Reading substitutions in a minibinder against a tetratricopeptide repeat protein

The starting design was a helical minibinder of 93 residues, modelled with its second and third helices lying against a tetratricopeptide repeat-containing protein from Actinomycetes. These binding verdicts rest on the interfaces of predicted structures, so both structures and outcomes were computed, not measured.

Target sequence: MGRVEEAINAHTRARDLHQQVGGAHGEATAWNNLGTALEQVRRFGEAIDAFARSMELFRAVGDNDWAAIAQQNIAEIQQGPGAHDET

Starting design: SRERAKERRRELVREFKEHLAKELPEIGLSEFVKEMIEVDLDTLEGATKRLQRNFLFGIYSKLARAEEENGVEIPEKTRQQLQEILDFMRANR

Modelled complex:
Amino acid sequence: MGRVEEAINAHTRARDLHQQVGGAHGEATAWNNLGTALEQVRRFGEAIDAFARSMELFRAVGDNDWAAIAQQNIAEIQQGPGAHDET
Amino acid sequence: SRERAKERRRELVREFKEHLAKELPEIGLSEFVKEMIEVDLDTLEGATKRLQRNFLFGIYSKLARAEEENGVEIPEKTRQQLQEILDFMRANR
């Protein structure tokens, strides 16, 4: 749990830095990583929002493979309990 | 069995974490990118299988972009281990 909060903080900072310099692909990656960390701590609504931002940005930069990964992450959260294996 | 597949997955993830953490200082990444990968690696073992897959994709993405944009050379063993874990996860859903 403690290292996951560090991951949330690090990827939030990465997102902000990429937004500031206009690095859309880097921002999209940071949103995806942030969504993953949020999902691990069961902050599912925030995770979906982050994956949606990632998907939008990846599509905008033409990276449809990574956009599909972000979309799949949203769909798996929305499927319910069977989408979240325990460790 | 499902229990043995889970143990094998966790073993592969542990081996990948140990190898990449050892090699990471020698890869020509910025300190910020190294820090992000290190934190992702430390959270990886405690994550569910799907979240492990997501963290692994994130690590790959950081390495792949560094290679493409900055000419960083990613160790071939790192690529092979990552591929091995992802293939194992797919075969043992």

The binder's second helix ran along the target's first, from Arg3 to Leu17. Its third helix covered the target's Thr36, Glu39, Gln40 and Trp66, and binder Arg50 formed salt bridges with target Glu39 and Glu76. Each variant was built on the best design so far, called the reference, and compared with it. Substitutions always refer to the binder.

The first variant combined Phe55Tyr and Lys62Tyr in the third helix. Phe55 had packed against the target's Thr36 and Gln40, while Lys62 had only grazed its His11 and Asn33. With both applied, contact with the target was predicted to strengthen greatly, and this became the reference. Tyr55 kept the packing and added a hydrogen bond to Gln40. Tyr62 hydrogen-bonded to target His11 and packed against it and Thr29. A ring tipped with a hydroxyl probably suited these polar surfaces, though the credit could not be divided.

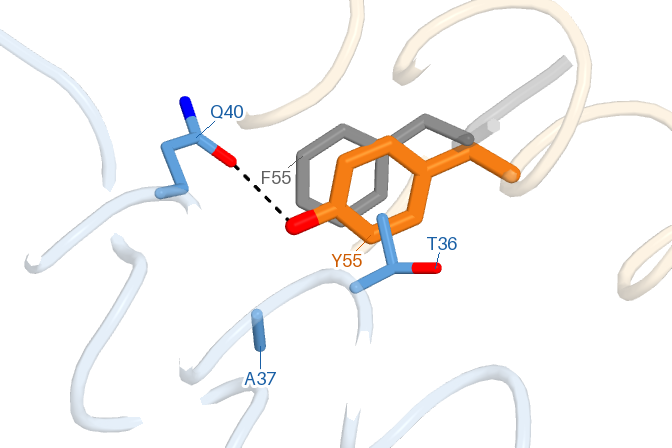
Phe55Tyr beside target Thr36, Ala37 and Gln40, with the old side chain in gray, the new one in orange and target residues in blue. Only one of the repeated predictions is pictured each time, with dashes for its possible hydrogen bonds; some don't hold up in repeat predictions, and the text doesn't count them.

Next came Asp42Pro and Tyr55Gly. Asp42, in the second helix, had formed a salt bridge with target Arg3, and Tyr55 had engaged target Thr36 and Gln40. The pair was a large predicted loss for binding. No reliable placement on the target emerged. Proline and glycine both tend to destabilize helices, and each also removed a contacting side chain, so either could have been responsible.

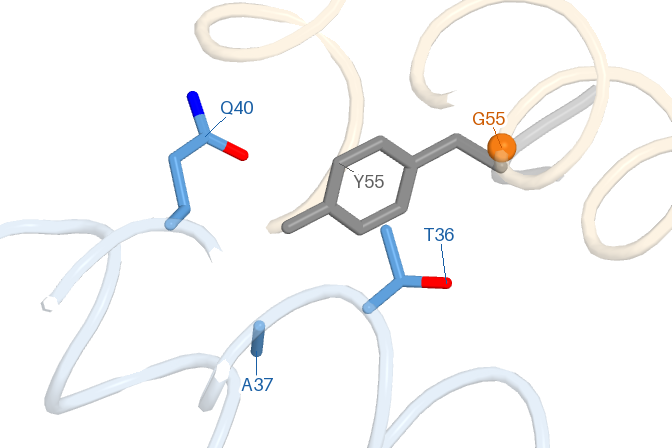
Tyr55Gly with target Thr36, Ala37 and Gln40.

Gly58Asn and Ser61Gln altered the third helix, where Gly58 had lightly brushed the target's Thr29, Asn33 and Trp66, and Ser61 had hydrogen-bonded to its Thr29. In the model, the binder held on about as tightly as the reference did. Asn58 hydrogen-bonded to target Asn32 and Asn33, and Gln61 packed against target His25 and Trp66. Lost packing along the second helix may have offset these gains, and neither substitution was kept.

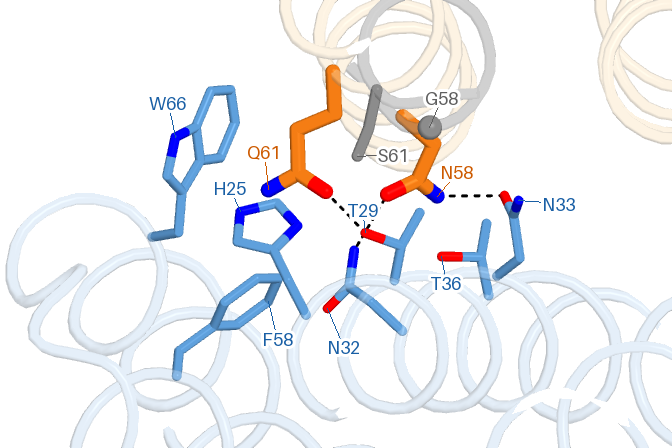
Gly58Asn and Ser61Gln among target His25, Thr29, Asn32, Asn33 and Trp66.

Another variant paired Asp42His with Ala47Thr. Asp42 had its salt bridge to target Arg3, while the loop residue Ala47 had scarcely met the target's Gln40, Glu86 and Thr87. The binder was now predicted to bind more loosely. Thr47 packed against Gln40, and His42 still lay against Arg3 but formed no salt bridge. Losing the negative charge opposite that arginine was a plausible cause.

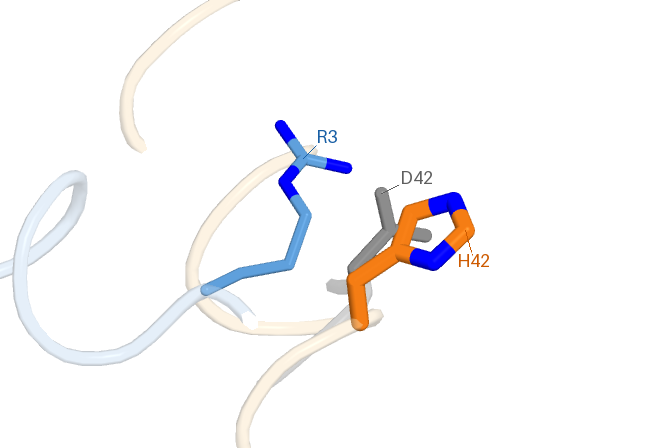
Asp42His next to target Arg3.

Met36Thr and Phe57Arg replaced two hydrophobic residues. Met36, in the second helix, had rested on target Ala10 and Ala14, and Phe57, in the third, on target Trp66 and Ile69. In terms of predicted binding, this was an improvement, and both were carried forward. The binder's new Thr36 touched only Ala10. Arg57 still packed against Trp66 and also hydrogen-bonded to target Gln72. Arginine can lie along an aromatic ring while its tip reaches a polar partner, which may have helped, although its effect was not isolated.

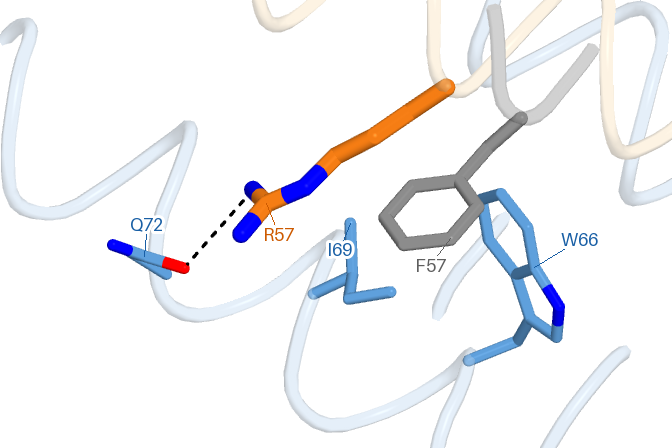
Phe57Arg with target Trp66, Ile69 and Gln72.

Asn54Gln and Arg65Thr followed, both in the third helix. Asn54 had packed against target Thr36, and Arg65 against target His25 and Gly26. Together they were predicted to reduce affinity. Yet Gln54 gained a hydrogen bond to target Asn73, and Thr65 bonded to target His25 and Thr29. Meanwhile, the binder's Arg9, Arg10 and Thr48 lost contacts with the target's tail at Asp85 and Thr87, so the local gains may have come at a cost elsewhere.

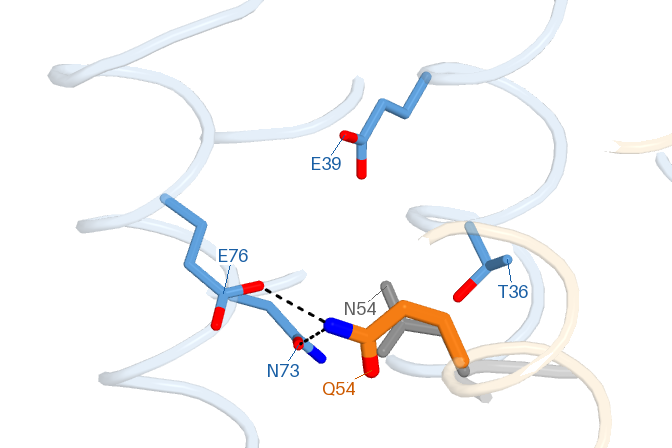
Asn54Gln near target Thr36, Glu39, Asn73 and Glu76.

Asn54Thr was then combined with Tyr55Phe. Both old residues had packed against target Thr36, and Tyr55 had also hydrogen-bonded to target Gln40. With these applied, contact was expected to weaken sharply. The model could not place the binder with confidence. Phenylalanine lacks the hydroxyl for that bond, and branched threonine fits helices rather poorly. The starting design had docked with Phe55, so the missing hydroxyl seemed an incomplete explanation.

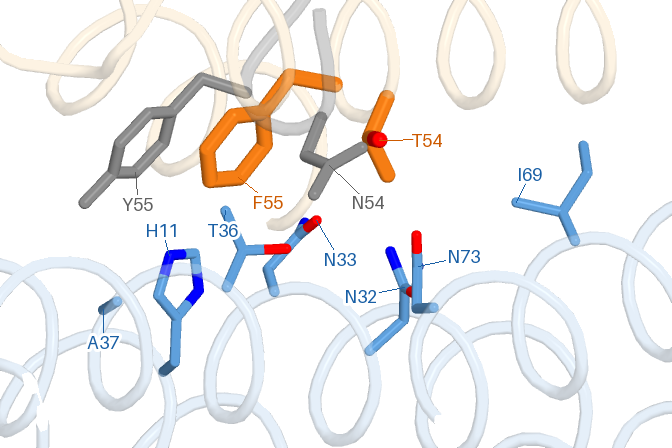
Asn54Thr and Tyr55Phe near target Asn33, Thr36, Ala37 and Asn73.

Phe32Gln and Leu51Lys made two greasy positions polar. Phe32, in the second helix, had covered target Arg13, Ala14 and Leu17, and Leu51, in the third, had packed against target Glu39 and Gln40. This was a large computed loss for binding. Gln32 hardly reached Leu17. Lys51 kept the packing and gained a salt bridge to Glu39, but the binder's Thr43 lost target Val4 and its Arg53 lost target Glu76. The longer side chain may have shifted how the helices sat.

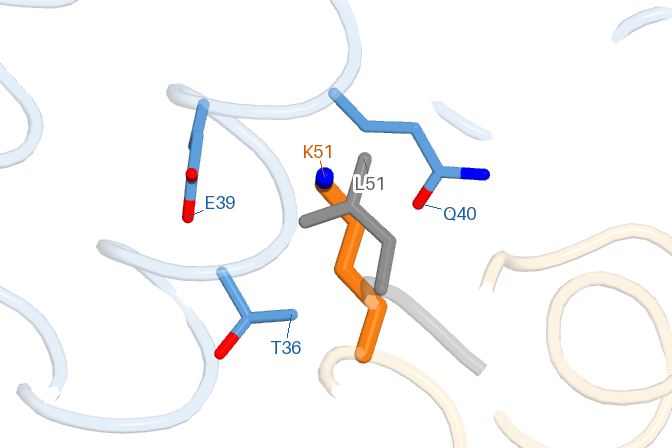
Leu51Lys against target Thr36, Glu39 and Gln40.

Leu51Phe came with Arg57Ala. Leu51 had lain on target Glu39 and Gln40, and Arg57 had engaged target Trp66 and Gln72. The modelled binder held on far more loosely than the reference. Ala57 still touched Trp66 but could not bond to Gln72. Phe51 additionally reached target Thr36, while binder Phe32, Thr43 and Thr48 each lost a contact. Crowding by the ring, the missing arginine, or both could have accounted for the drop.

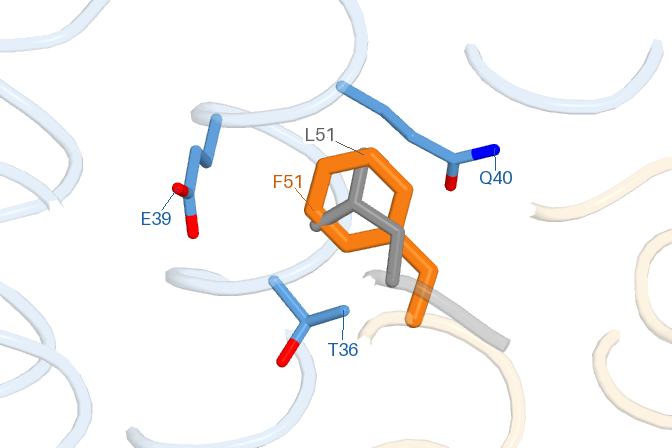
Leu51Phe against target Thr36, Glu39 and Gln40.

In the variant with Val39Ala and Gly58Arg, one residue shrank and another grew. Val39, in the second helix, had packed against target Glu6 and Ala7, and the backbone of Gly58 had hydrogen-bonded to target Asn33. The binder was predicted to bind much more loosely. No dependable complex was obtained. Asparagine had been tolerated at position 58, but arginine may have been too large there, and alanine may have left a gap at 39.

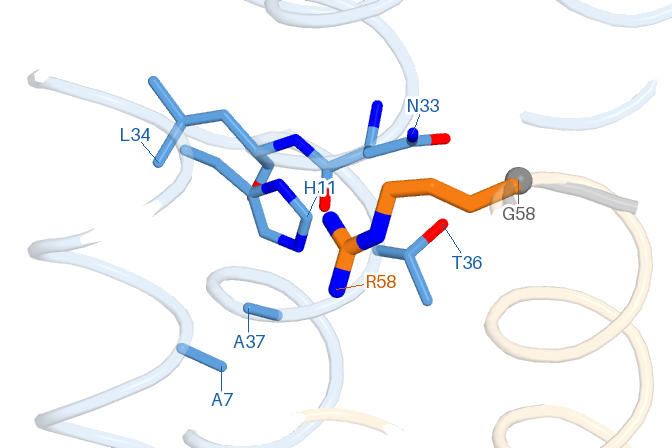
Gly58Arg, laid onto the earlier design's pose, near target Ala7, His11, Asn33 and Ala37.

Phe32Glu was tried with Arg93Gln. Phe32 had covered target Arg13, Ala14 and Leu17, whereas the terminal Arg93 had no lasting contact. In terms of predicted binding, this was neither a gain nor a loss, and the reference stayed. Neither new residue engaged the target steadily. The Phe32 ring therefore seemed dispensable, which made Leu51Lys the likelier cause of the earlier drop with Phe32Gln.

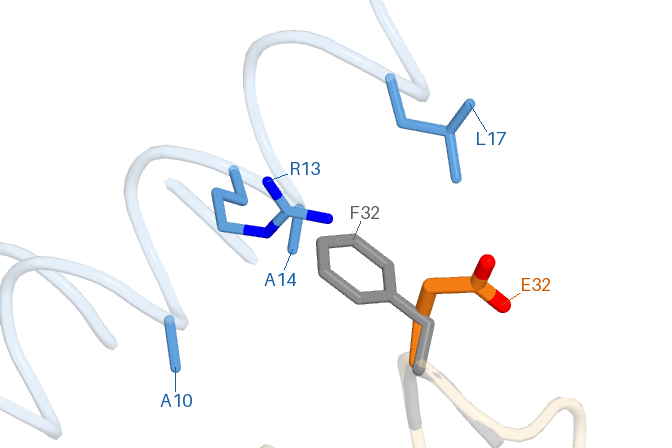
Phe32Glu opposite target Ala10, Arg13, Ala14 and Leu17.

Arg9Glu was paired with Val39Ala. Arg9, in the first helix, had hydrogen-bonded to the backbone of target Thr87, and Val39 had sat on target Glu6 and Ala7. The pair was predicted to reduce affinity greatly. Glu9 made no stable contact and Ala39 touched only Ala7, while binder Arg10 lost its bond to Thr87 and Asp42 its salt bridge to target Arg3. Glutamate was probably ill suited to the target's acidic tail, and both variants containing Ala39 had now fared badly.

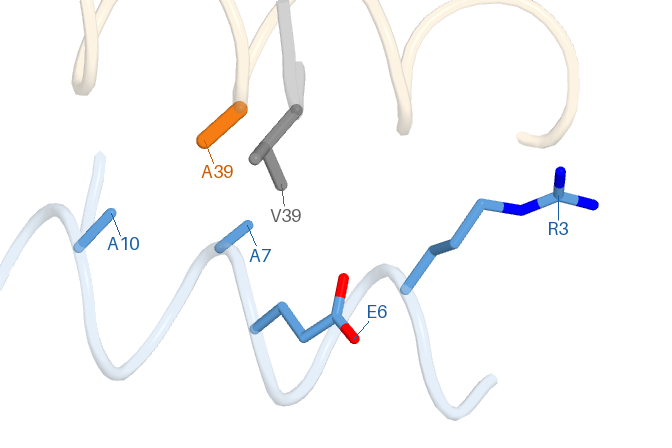
Val39Ala with target Arg3, Glu6, Ala7 and Ala10.

Arg10Leu and Phe32Leu came next. Arg10 had hydrogen-bonded to target Thr87, and Phe32 had packed against target Arg13, Ala14 and Leu17. With both applied, contact was expected to weaken. Leu32 kept all those partners, but Leu10 left the target, and binder Arg9, Thr48 and Lys49 lost contacts with target Glu86 and Thr87. Since position 32 had tolerated even glutamate, a looser hold on the tail was the more probable explanation.

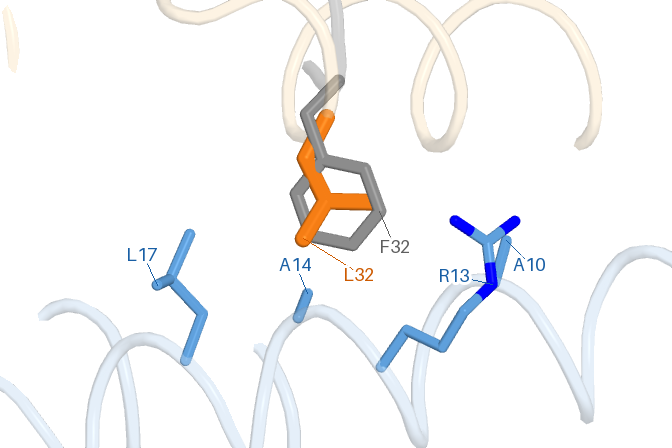
Phe32Leu with target Ala10, Arg13, Ala14 and Leu17.

Val13Ile and Gly46Val each added hydrophobic bulk. Val13, in the first helix, had no regular target contact, and Gly46, ending the second, had just skimmed target Thr87. The pair was a predicted gain for binding and became the reference. Ile13 stayed off the target and Val46 only grazed its Gln40, so direct contacts did not explain the gain. However, binder Arg2 formed a salt bridge with target Glu86, Lys49 packed against that glutamate, and Lys6 bonded to Thr87, suggesting an indirect effect on the tail.

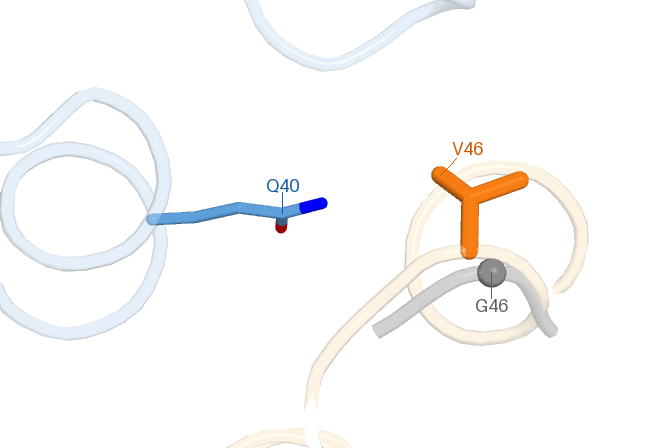
Gly46Val near target Gln40.

Leu51Phe returned, this time with Gln80Lys. Leu51 had packed against target Glu39 and Gln40, and Gln80, in the fourth helix, had no consistent contact. The binder was modelled as holding on far more loosely than the reference. Phe51 kept the same partners and Lys80 stayed clear of the target, but binder Arg2, Phe32 and Thr43 each lost a contact. This repeated drop pointed to position 51, where a bulkier residue probably disturbed the fit.

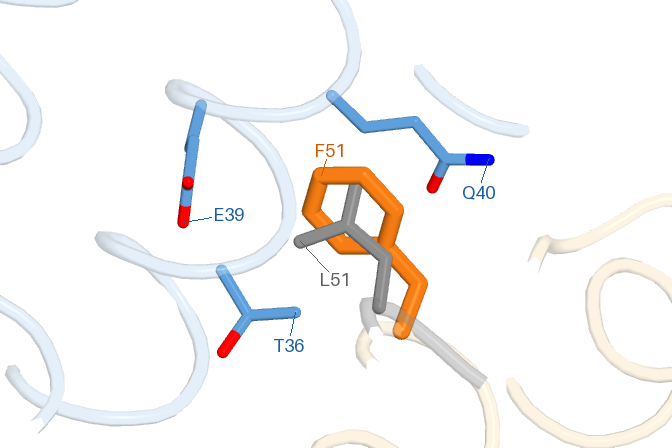
Leu51Phe beside target Thr36, Glu39 and Gln40.

Thr43Ser was combined with Lys77Gly. Thr43, in the second helix, had packed against target Arg3 and Val4 and hydrogen-bonded to the Arg3 backbone, while Lys77, in the fourth, had no sustained contact. The binder was predicted to bind as before, and neither was kept. Ser43 retained that bond and the Val4 contact, and added a backbone bond to target Gln40. Gly77 stayed off the target, and binder Lys6 lost its bond to Thr87. A small side chain with a hydroxyl seemed sufficient at 43.

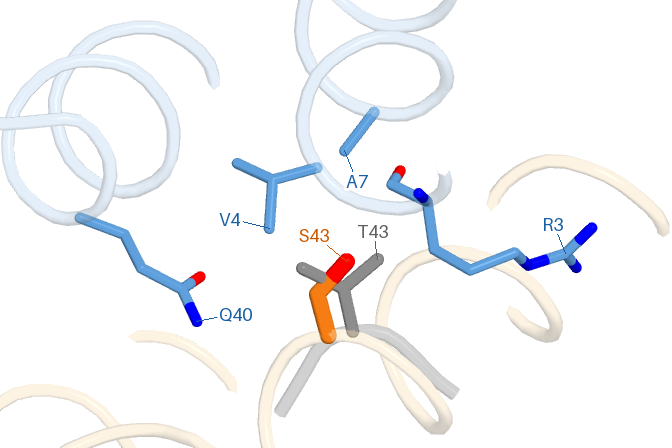
Thr43Ser among target Arg3, Val4, Ala7 and Gln40.

The best design overall was the one produced by Val13Ile and Gly46Val, which also carried Met36Thr, Phe55Tyr, Phe57Arg and Lys62Tyr. It was predicted to bind far better than the start, with a confidently modelled interface.

Final design: SRERAKERRRELIREFKEHLAKELPEIGLSEFVKETIEVDLDTLEVATKRLQRNYLRGIYSYLARAEEENGVEIPEKTRQQLQEILDFMRANR

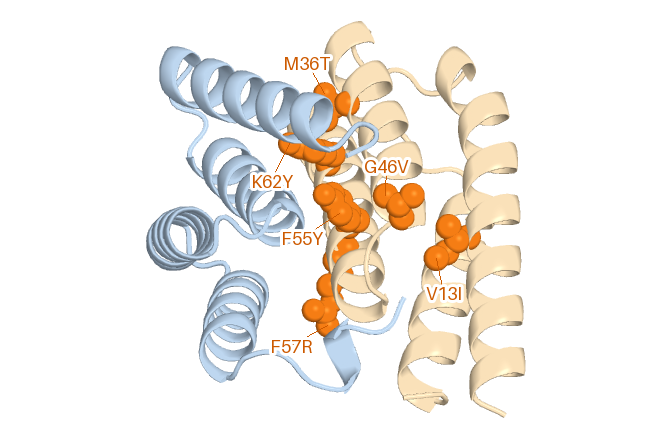
The whole final complex, with the target in pale blue, the binder in pale orange and side chains that differ from the start as orange spheres.

Although substitutions were only tested in pairs, the predictions favored a recognizable pattern. On the binder's third helix, they favored tyrosines at 55 and 62, packing against and hydrogen-bonding to target Gln40 and His11, with leucine at 51 over target Glu39 and Gln40, asparagine at 54 and arginine at 57. On the second helix, they favored valine at 39 against target Glu6 and Ala7, aspartate at 42 opposite target Arg3, and threonine or serine at 43. Basic residues at binder positions 2, 6, 9, 10 and 49 suited the target's acidic tail, and arginines at 50 and 53 met its Glu76, while position 32 seemed permissive. The predictions disfavored variants with phenylalanine or lysine at 51, alanine at 39, arginine at 58, proline at 42 or glycine at 55, and those that gave up the charges facing Arg3 or the tail.